The surface that the nanobody covered on its target, a bacterial BcpO-related WXXGXW repeat protein, consisted of a proline-rich loop and a neighbouring strand with basic side chains on either side of a tryptophan.

The target sequence was: MSRFKSLVLMVALAAFLSGMGTPAEAHGVIVVKTAPPPVKVVVRPARPFRGAVWIPGHWAWRHGHWVWVSGRWVKPRKGYVWVPGHWAKRPRGWVWIPGHWKRI

The starting nanobody, numbered sequentially rather than by an antibody scheme, was: QVQLQESGGGLVQPGGSLRLSCAASGSISSMEYLGWYRQPPGKQREWVATIDDDGDIYYADSVKGRFAISRDNAKNTVYLQMNDLKPEDTAVYYCNAQDEDSYSWGQGTQVTVSS

In silico complex, binder last:
């Protein structure tokens, strides 16, 4: 629930990152000059219960390095689907677009 | 890495009961999901029951009302009480533990329900 809410996701600073740079301070968005590595091909753990929703793993930028954040099963939200996050290329570098629940 | 060992399987007549145990080599208190799965003869492994770290409990429809999952964090053990057993419950039963960074399977214990 409230445990490891991705601390790095909230340290959102856009800067002239060179793999060692600090996140940009003003925008709540981390801009990374280095492209994310290819998505890891990992074995998905067994679904722990009917209706569990898979959140795919992803690369996160932590302390100047790419760190793989493992995928996980989470509880469903009735009337919603999970939209996975992704890295988007922008003129200044790569930005993380967080995943979210989308009402259907 | 937590190691898991199941026990308590055996041969039982229809309508009978068995209690499976899954002993962990380390703490289970922080595991996000603790669960039981089974593999019937000639079929794929299927989910049976799960207890999560919030204490929520989930069952497959085929076992609701007959099976009960529980945990004892002090003994690092997960249990599956199986009542009113039916021939279709015949399978190898596996314990599973999952958290953010890893998951572990036990080696399995055979349950055979036969008249």
């Amino acid at each position: 629930m409230s445990r490891f809410k991705s601390l790095v996701l909230m340290v959102a600073l856009a800067a002239f990152l060179s793999g060692m740079g600090t996140p940009a301070e003003a925008h709540g968005v981390i801009v990374v000059k280095t492209a994310p590595p290819p998505v890891k091909v990992v074995v998905r753990p067994a679904r722990p219960f009917r209706g569990a929703v898979w959140i795919p793993g992803h690369w996160a930028w932590r302390h100047g390095h790419w760190v793989w954040v493992s995928g996980r099963w989470v509880k469903p939200r009735k009337g919603y689907v999970w939209v996975p996050g992704h890295w988007a290329k922008r003129p200044r570098g790569w930005v993380w677009i967080p995943g979210h629940w989308k009402r259907i | 890495q937590v190691q898991l060992q199941e026990s308590g399987g055996g041969l039982v007549q229809p309508g009978g009961s068995l209690r499976l145990s899954c002993a962990a080599s380390g703490s289970i208190s922080s595991m996000e999901y603790l669960g039981w799965y089974r593999q019937p003869p000639g079929k794929q492994r299927e989910w049976v029951a799960t207890i999560d770290d919030d204490g929520d409990i989930y069952y497959a429809d085929s076992v609701k009302g007959r099976f009960a999952i529980s945990r004892d964090n002090a003994k690092n053990t997960v249990y599956l009480q199986m009542n009113d057993l039916k021939p279709e419950d015949t399978a190898v039963y596996y314990c599973n533990a999952q958290d953010e960074d890893s998951y572990s399977w036990g080696q399995g214990t055979q349950v055979t329900v036969s008249s």

Binder Tyr33, Trp47, Thr50 and Tyr58 gathered around target Pro48 and Phe49, while binder Tyr37, Gln98, Tyr103 and Trp105 lined target Pro45 to Arg47. Binder Glu32 paired with target Arg72, and binder Asp52, Asp54 and Asp56 with target Lys75. All structures and binding outcomes were predicted, not measured. Each mutant was made from, and compared with, the best design so far, termed the reference.

Relative to the reference, Y33W with Q98Y made the nanobody a far poorer predicted binder. In CDR1, Tyr33 had packed against target Pro48, Phe49 and Trp73 and hydrogen-bonded to the Trp73 backbone, while Gln98 in CDR3 had bonded to the backbone of target Ala46. The mutant could not be placed reliably, so crowding by the larger rings remained a conjecture.

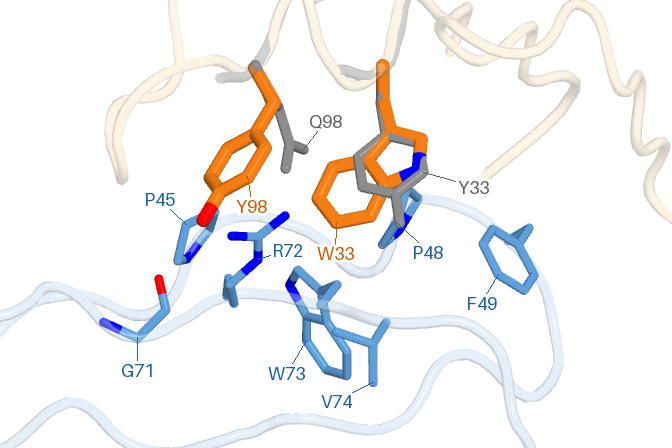
Y33W and Q98Y on the reference pose, with old side chains gray, new ones orange, and target residues including Pro45, Pro48, Phe49 and Trp73 blue. These views use one predicted model apiece and draw its polar contacts as dashes; the text follows the consensus of the predictions, so the two can differ.

Against the target, Y33S with Y103N made for a much worse modelled binder. No dependable pose emerged. Small polar side chains presumably could not replace the ring that had covered target Pro48, Phe49 and Trp73, although the ring against target Pro45 was removed at the same time.

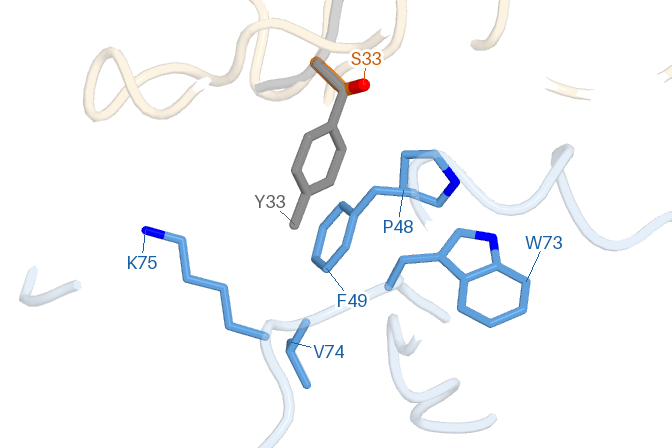
Y33S on the reference pose, near target Pro48, Phe49 and Trp73.

The predicted outcome of S102T with Y103Q was a large improvement in binding, and this mutant became the reference. Gln103 kept the tyrosine's packing against target Pro45 and added a hydrogen bond to the Ala46 backbone, while Thr102 grazed Pro45 where serine had made no stable contact. Elsewhere in CDR3, Gln98 now met target Pro45, Glu100 met target Ser70, and Asp101 formed a backbone-to-backbone hydrogen bond with target Gly71. The pair appeared to seat the whole loop more closely.

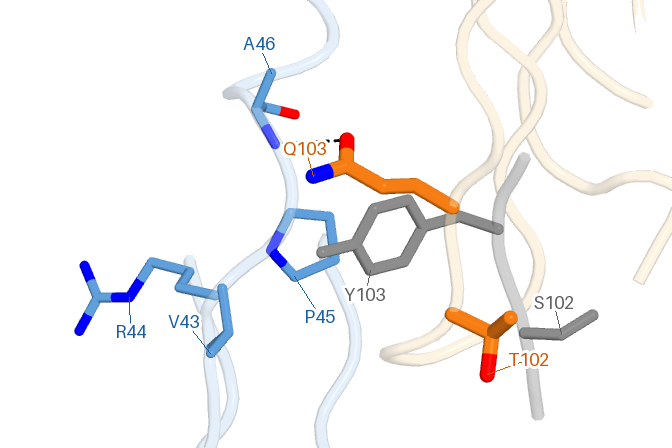
Y103Q and S102T beside target Val43 to Ala46.

According to the prediction, the T50V and E100W mutant bound far worse than the reference. Thr50 in CDR2 had packed against target Pro48 and bonded to its backbone, and Glu100 had rested on target Ser70. Valine lacks the hydroxyl and tryptophan is much bulkier than glutamate, but with no trustworthy pose either could have been responsible.

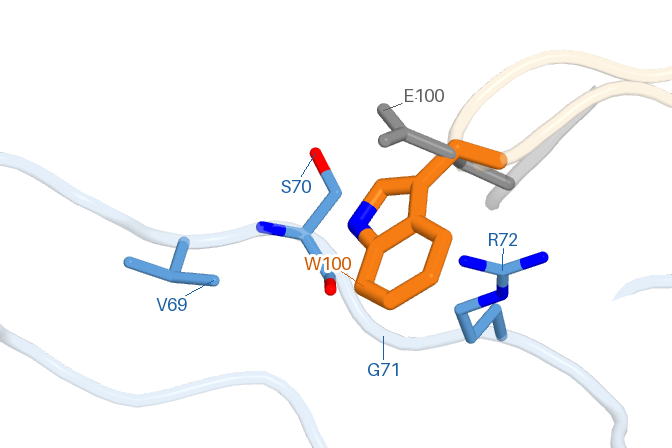
E100W on the reference pose, near target Ser70, Gly71 and Arg72.

Y58R with D101N was expected to leave the nanobody binding much less tightly. Tyr58 in CDR2 had lain against target Phe49, and Asp101 had contacted target Val42 and Gly71. The mutant's placement was uncertain, although an arginine plausibly suited this aromatic contact on a basic target poorly.

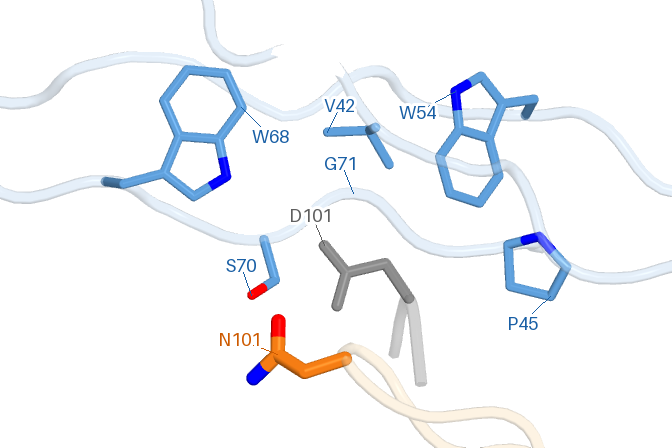
D101N on the reference pose, near target Val42, Ser70 and Gly71.

Once E32N and D101S were introduced, predicted binding became neither appreciably tighter nor weaker, and the reference was retained. Asn32 gave up the salt bridge to target Arg72. Ser101 packed against target Gly71 instead of Val42 and preserved the backbone hydrogen bond. Neither carboxylate seemed essential, unless the two effects cancelled.

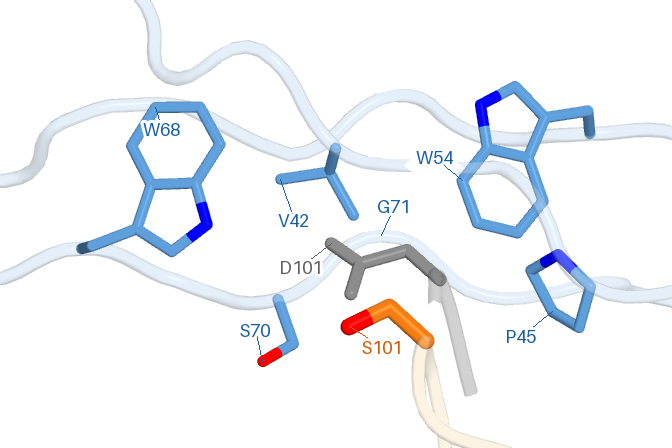
D101S beside target Val42, Ser70 and Gly71.

Compared with the reference, D56E with Q103W produced a far poorer computed binder. Asp56 had formed a salt bridge with target Lys75, and Gln103 had engaged target Pro45 and Ala46. No pose was convincing, but the longer acid may have fitted badly, or the indole may have failed to replace the amide's hydrogen bond.

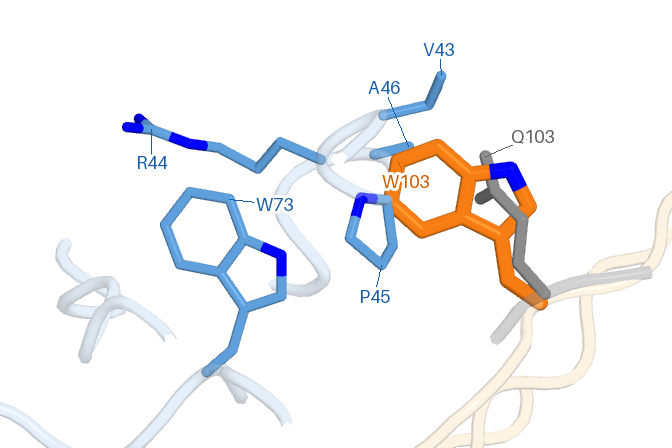
Q103W on the reference pose, near target Pro45, Ala46 and Trp73.

D53N with I57L made for a better predicted binder, and both substitutions were carried into the new reference. Neither CDR2 position touched the target consistently before or after, yet Glu100 in CDR3 gained packing and a salt bridge with target Arg72. The local contacts did not explain the gain, which may have been indirect.

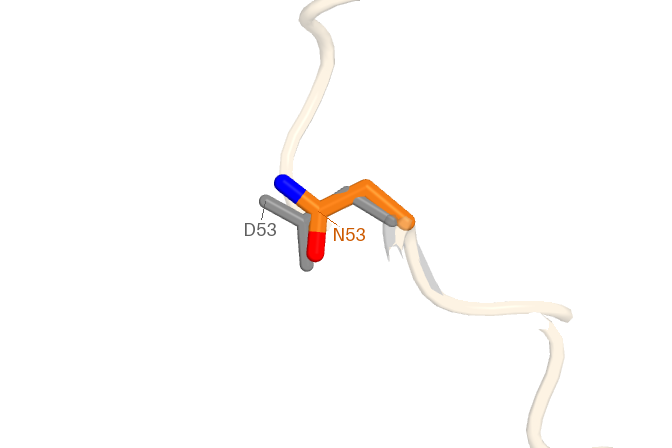
D53N, with no target residue near enough to be drawn.

The computed outcome of T102S with Q103Y was a large loss of binding. Restoring the original residues kept packing against target Pro45 at position 103 but removed its bond to Ala46 and the light touch from position 102. Binder Gln98 also left target Pro45, and binder Glu100 stopped packing against target Ser70 and Arg72, supporting the inference that Thr102 and Gln103 together positioned CDR3.

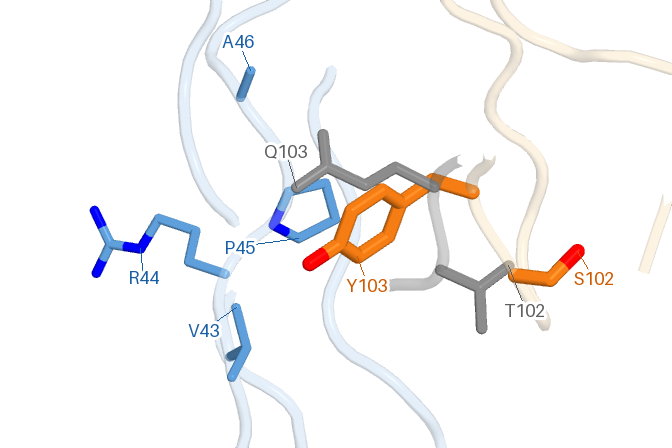
Q103Y and T102S beside target Val43 to Ala46.

In the prediction, the D56K and Q98E mutant bound much worse than the reference. It had no well-defined pose. Lysine put a positive charge where Asp56 had paired with target Lys75, and glutamate lacked the amide with which Gln98 could donate a hydrogen bond to target Ala46; either might have been costly.

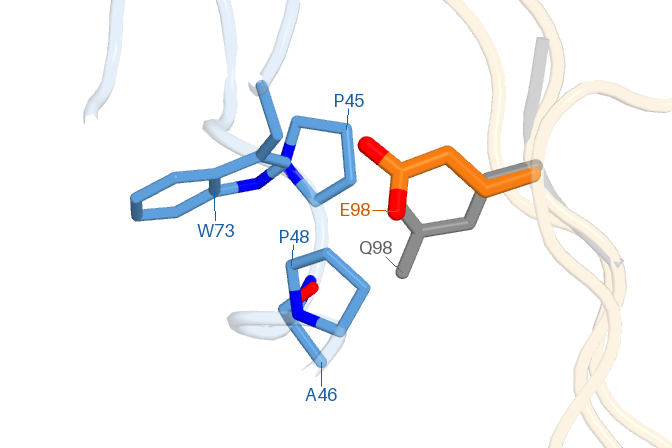
Q98E on the reference pose, near target Pro45, Ala46 and Trp73.

As modelled, D52W with E100D probably left the nanobody binding far less tightly. Asp52 had formed a salt bridge with target Lys75, and Glu100 with target Arg72. Removing one acid and shortening the other may have disturbed both, although the mutant complex was too uncertain to show this.

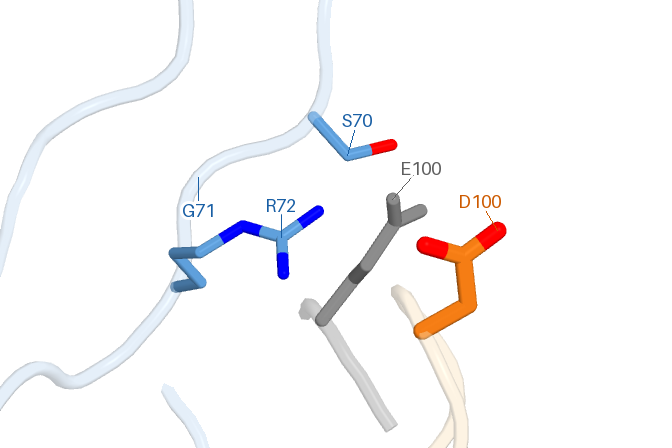
E100D on the reference pose, near target Ser70, Gly71 and Arg72.

With D101I and T102M in place, the nanobody became a much weaker predicted binder. Asp101 had packed against target Val42 and Ser70 and bonded to Gly71, and Thr102 had brushed target Pro45. Neither hydrophobic replacement held a contact, and binder Glu100 lost its packing too, suggesting that this part of CDR3 had lifted away.

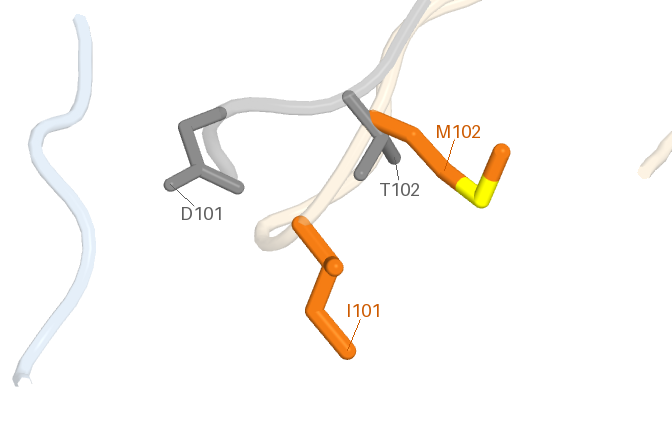
D101I and T102M, with the old binder laid onto the new pose and no target residue close enough to draw.

Relative to the reference, Y33F with Q103W gave a far poorer modelled binder. Phe33 still packed against target Pro48, Phe49 and Trp73, and Trp103 against target Pro45, but their hydrogen bonds to the Trp73 and Ala46 backbones were gone. Binder Glu100 also lost target Ser70 and its salt bridge to Arg72, and binder Asp101 its bond to target Gly71. Packing alone therefore seemed insufficient at one or both substituted positions.

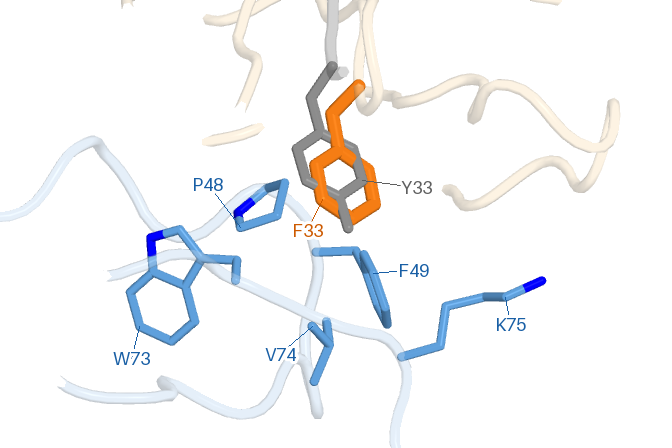
Y33F beside target Pro48, Phe49 and Trp73.

Against the target, Y58M with Q103L made for a much worse computed binder. Methionine removed the ring that had met target Phe49, and leucine could not reproduce glutamine's hydrogen bond to target Ala46. Both were plausible causes, but there was no reliable pose in which to examine them.

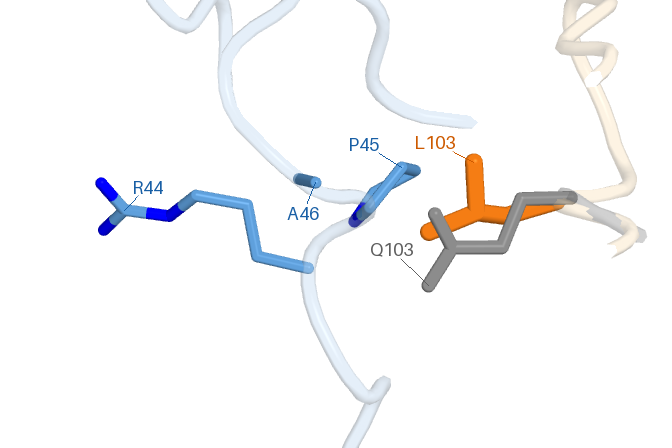
Q103L on the reference pose, near target Arg44, Pro45 and Ala46.

The outcome of E32W with D52Y for predicted engagement was a large loss. Aromatic rings replaced the acids paired with target Arg72 and Lys75, and the binding mode was left unresolved. Because a mutant lacking Glu32 had been tolerated, added bulk or the loss of Asp52 seemed a likelier cause than the missing charge at position 32.

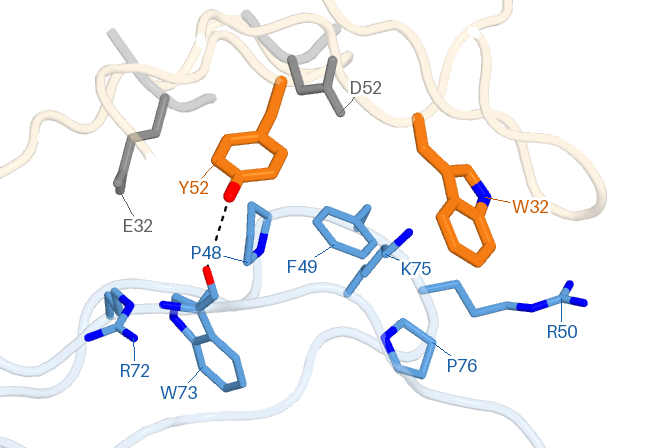
D52Y and E32W near target Phe49, Arg72, Trp73 and Lys75.

According to the prediction, the Y58F and D101Y mutant bound far worse than the reference. Phe58 preserved the contact with target Phe49, whereas Tyr101 only skimmed target Ser70 and no longer engaged Val42 or Gly71. Binder Glu100 also lost target Ser70 and Arg72, which pointed to position 101 without isolating it.

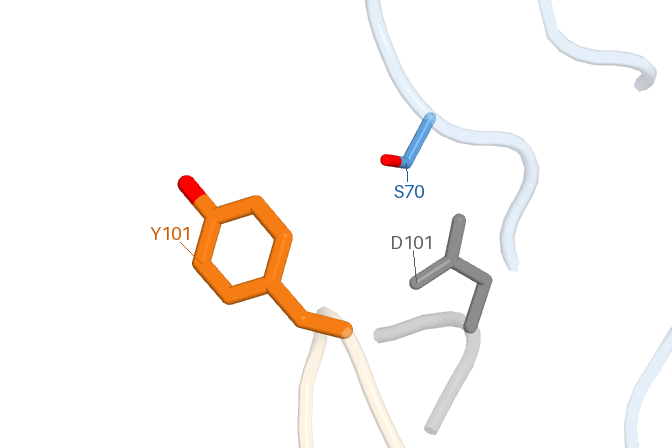
D101Y near target Ser70, with the old binder laid onto the new pose.

Y33E with D101V was expected to leave binding much weaker. Glutamate put a charge where Tyr33 had covered nonpolar target Pro48, Phe49 and Trp73, and branched valine may have distorted the backbone that bonded to target Gly71. Neither explanation could be checked, as no credible pose was found.

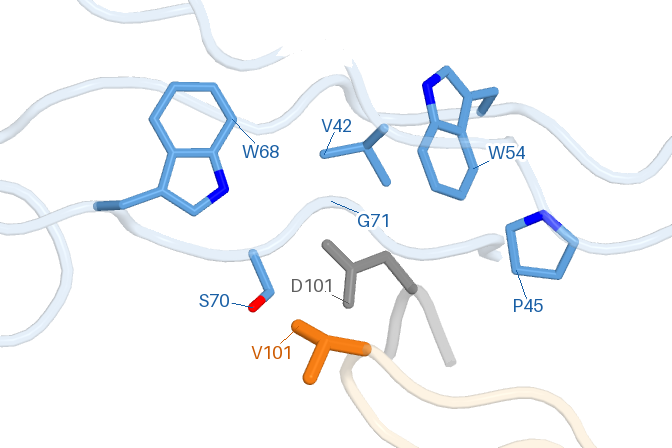
D101V on the reference pose, near target Val42, Ser70 and Gly71.

The best design overall carried D53N, I57L, S102T and Y103Q and was predicted to bind far better than the starting nanobody. Its confidently modelled interface also included a salt bridge from framework Asp61 to target Arg50.

Its sequence was: QVQLQESGGGLVQPGGSLRLSCAASGSISSMEYLGWYRQPPGKQREWVATIDNDGDLYYADSVKGRFAISRDNAKNTVYLQMNDLKPEDTAVYYCNAQDEDTQSWGQGTQVTVSS

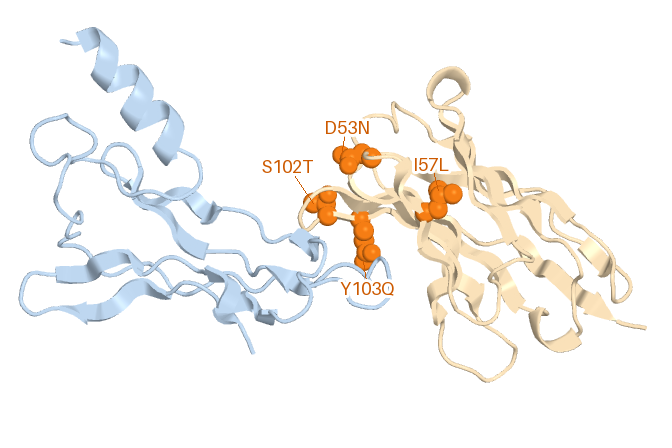
The final complex, with the target pale blue, the binder pale orange and the side chains that differ from the start as orange spheres.

Taken together, the predictions favored a binder that both packed against the target's proline-rich loop and hydrogen-bonded to exposed backbone, although paired substitutions left individual roles inferred. Around target Pro48 and Phe49, this meant binder Tyr33 and Thr50 with their hydroxyls, Trp47, and an aromatic ring at position 58. Along target Pro45 and Ala46, it meant binder Gln98 and Gln103, accompanied by Thr102 and framework Tyr37 and Trp105. Acids at binder positions 52, 54 and 56 complemented target Lys75, glutamate at 100 reached target Arg72, and aspartate or serine at 101 kept the backbone bond to target Gly71. Binder Asn53 and Leu57 were favored as a pair without direct contact, and the charge at 32 appeared dispensable. The predictions disfavored mutants with bulky or hydrophobic residues at 101, aromatic residues or leucine at 103, any tested replacement of Tyr33, or changes to the acids facing target Lys75.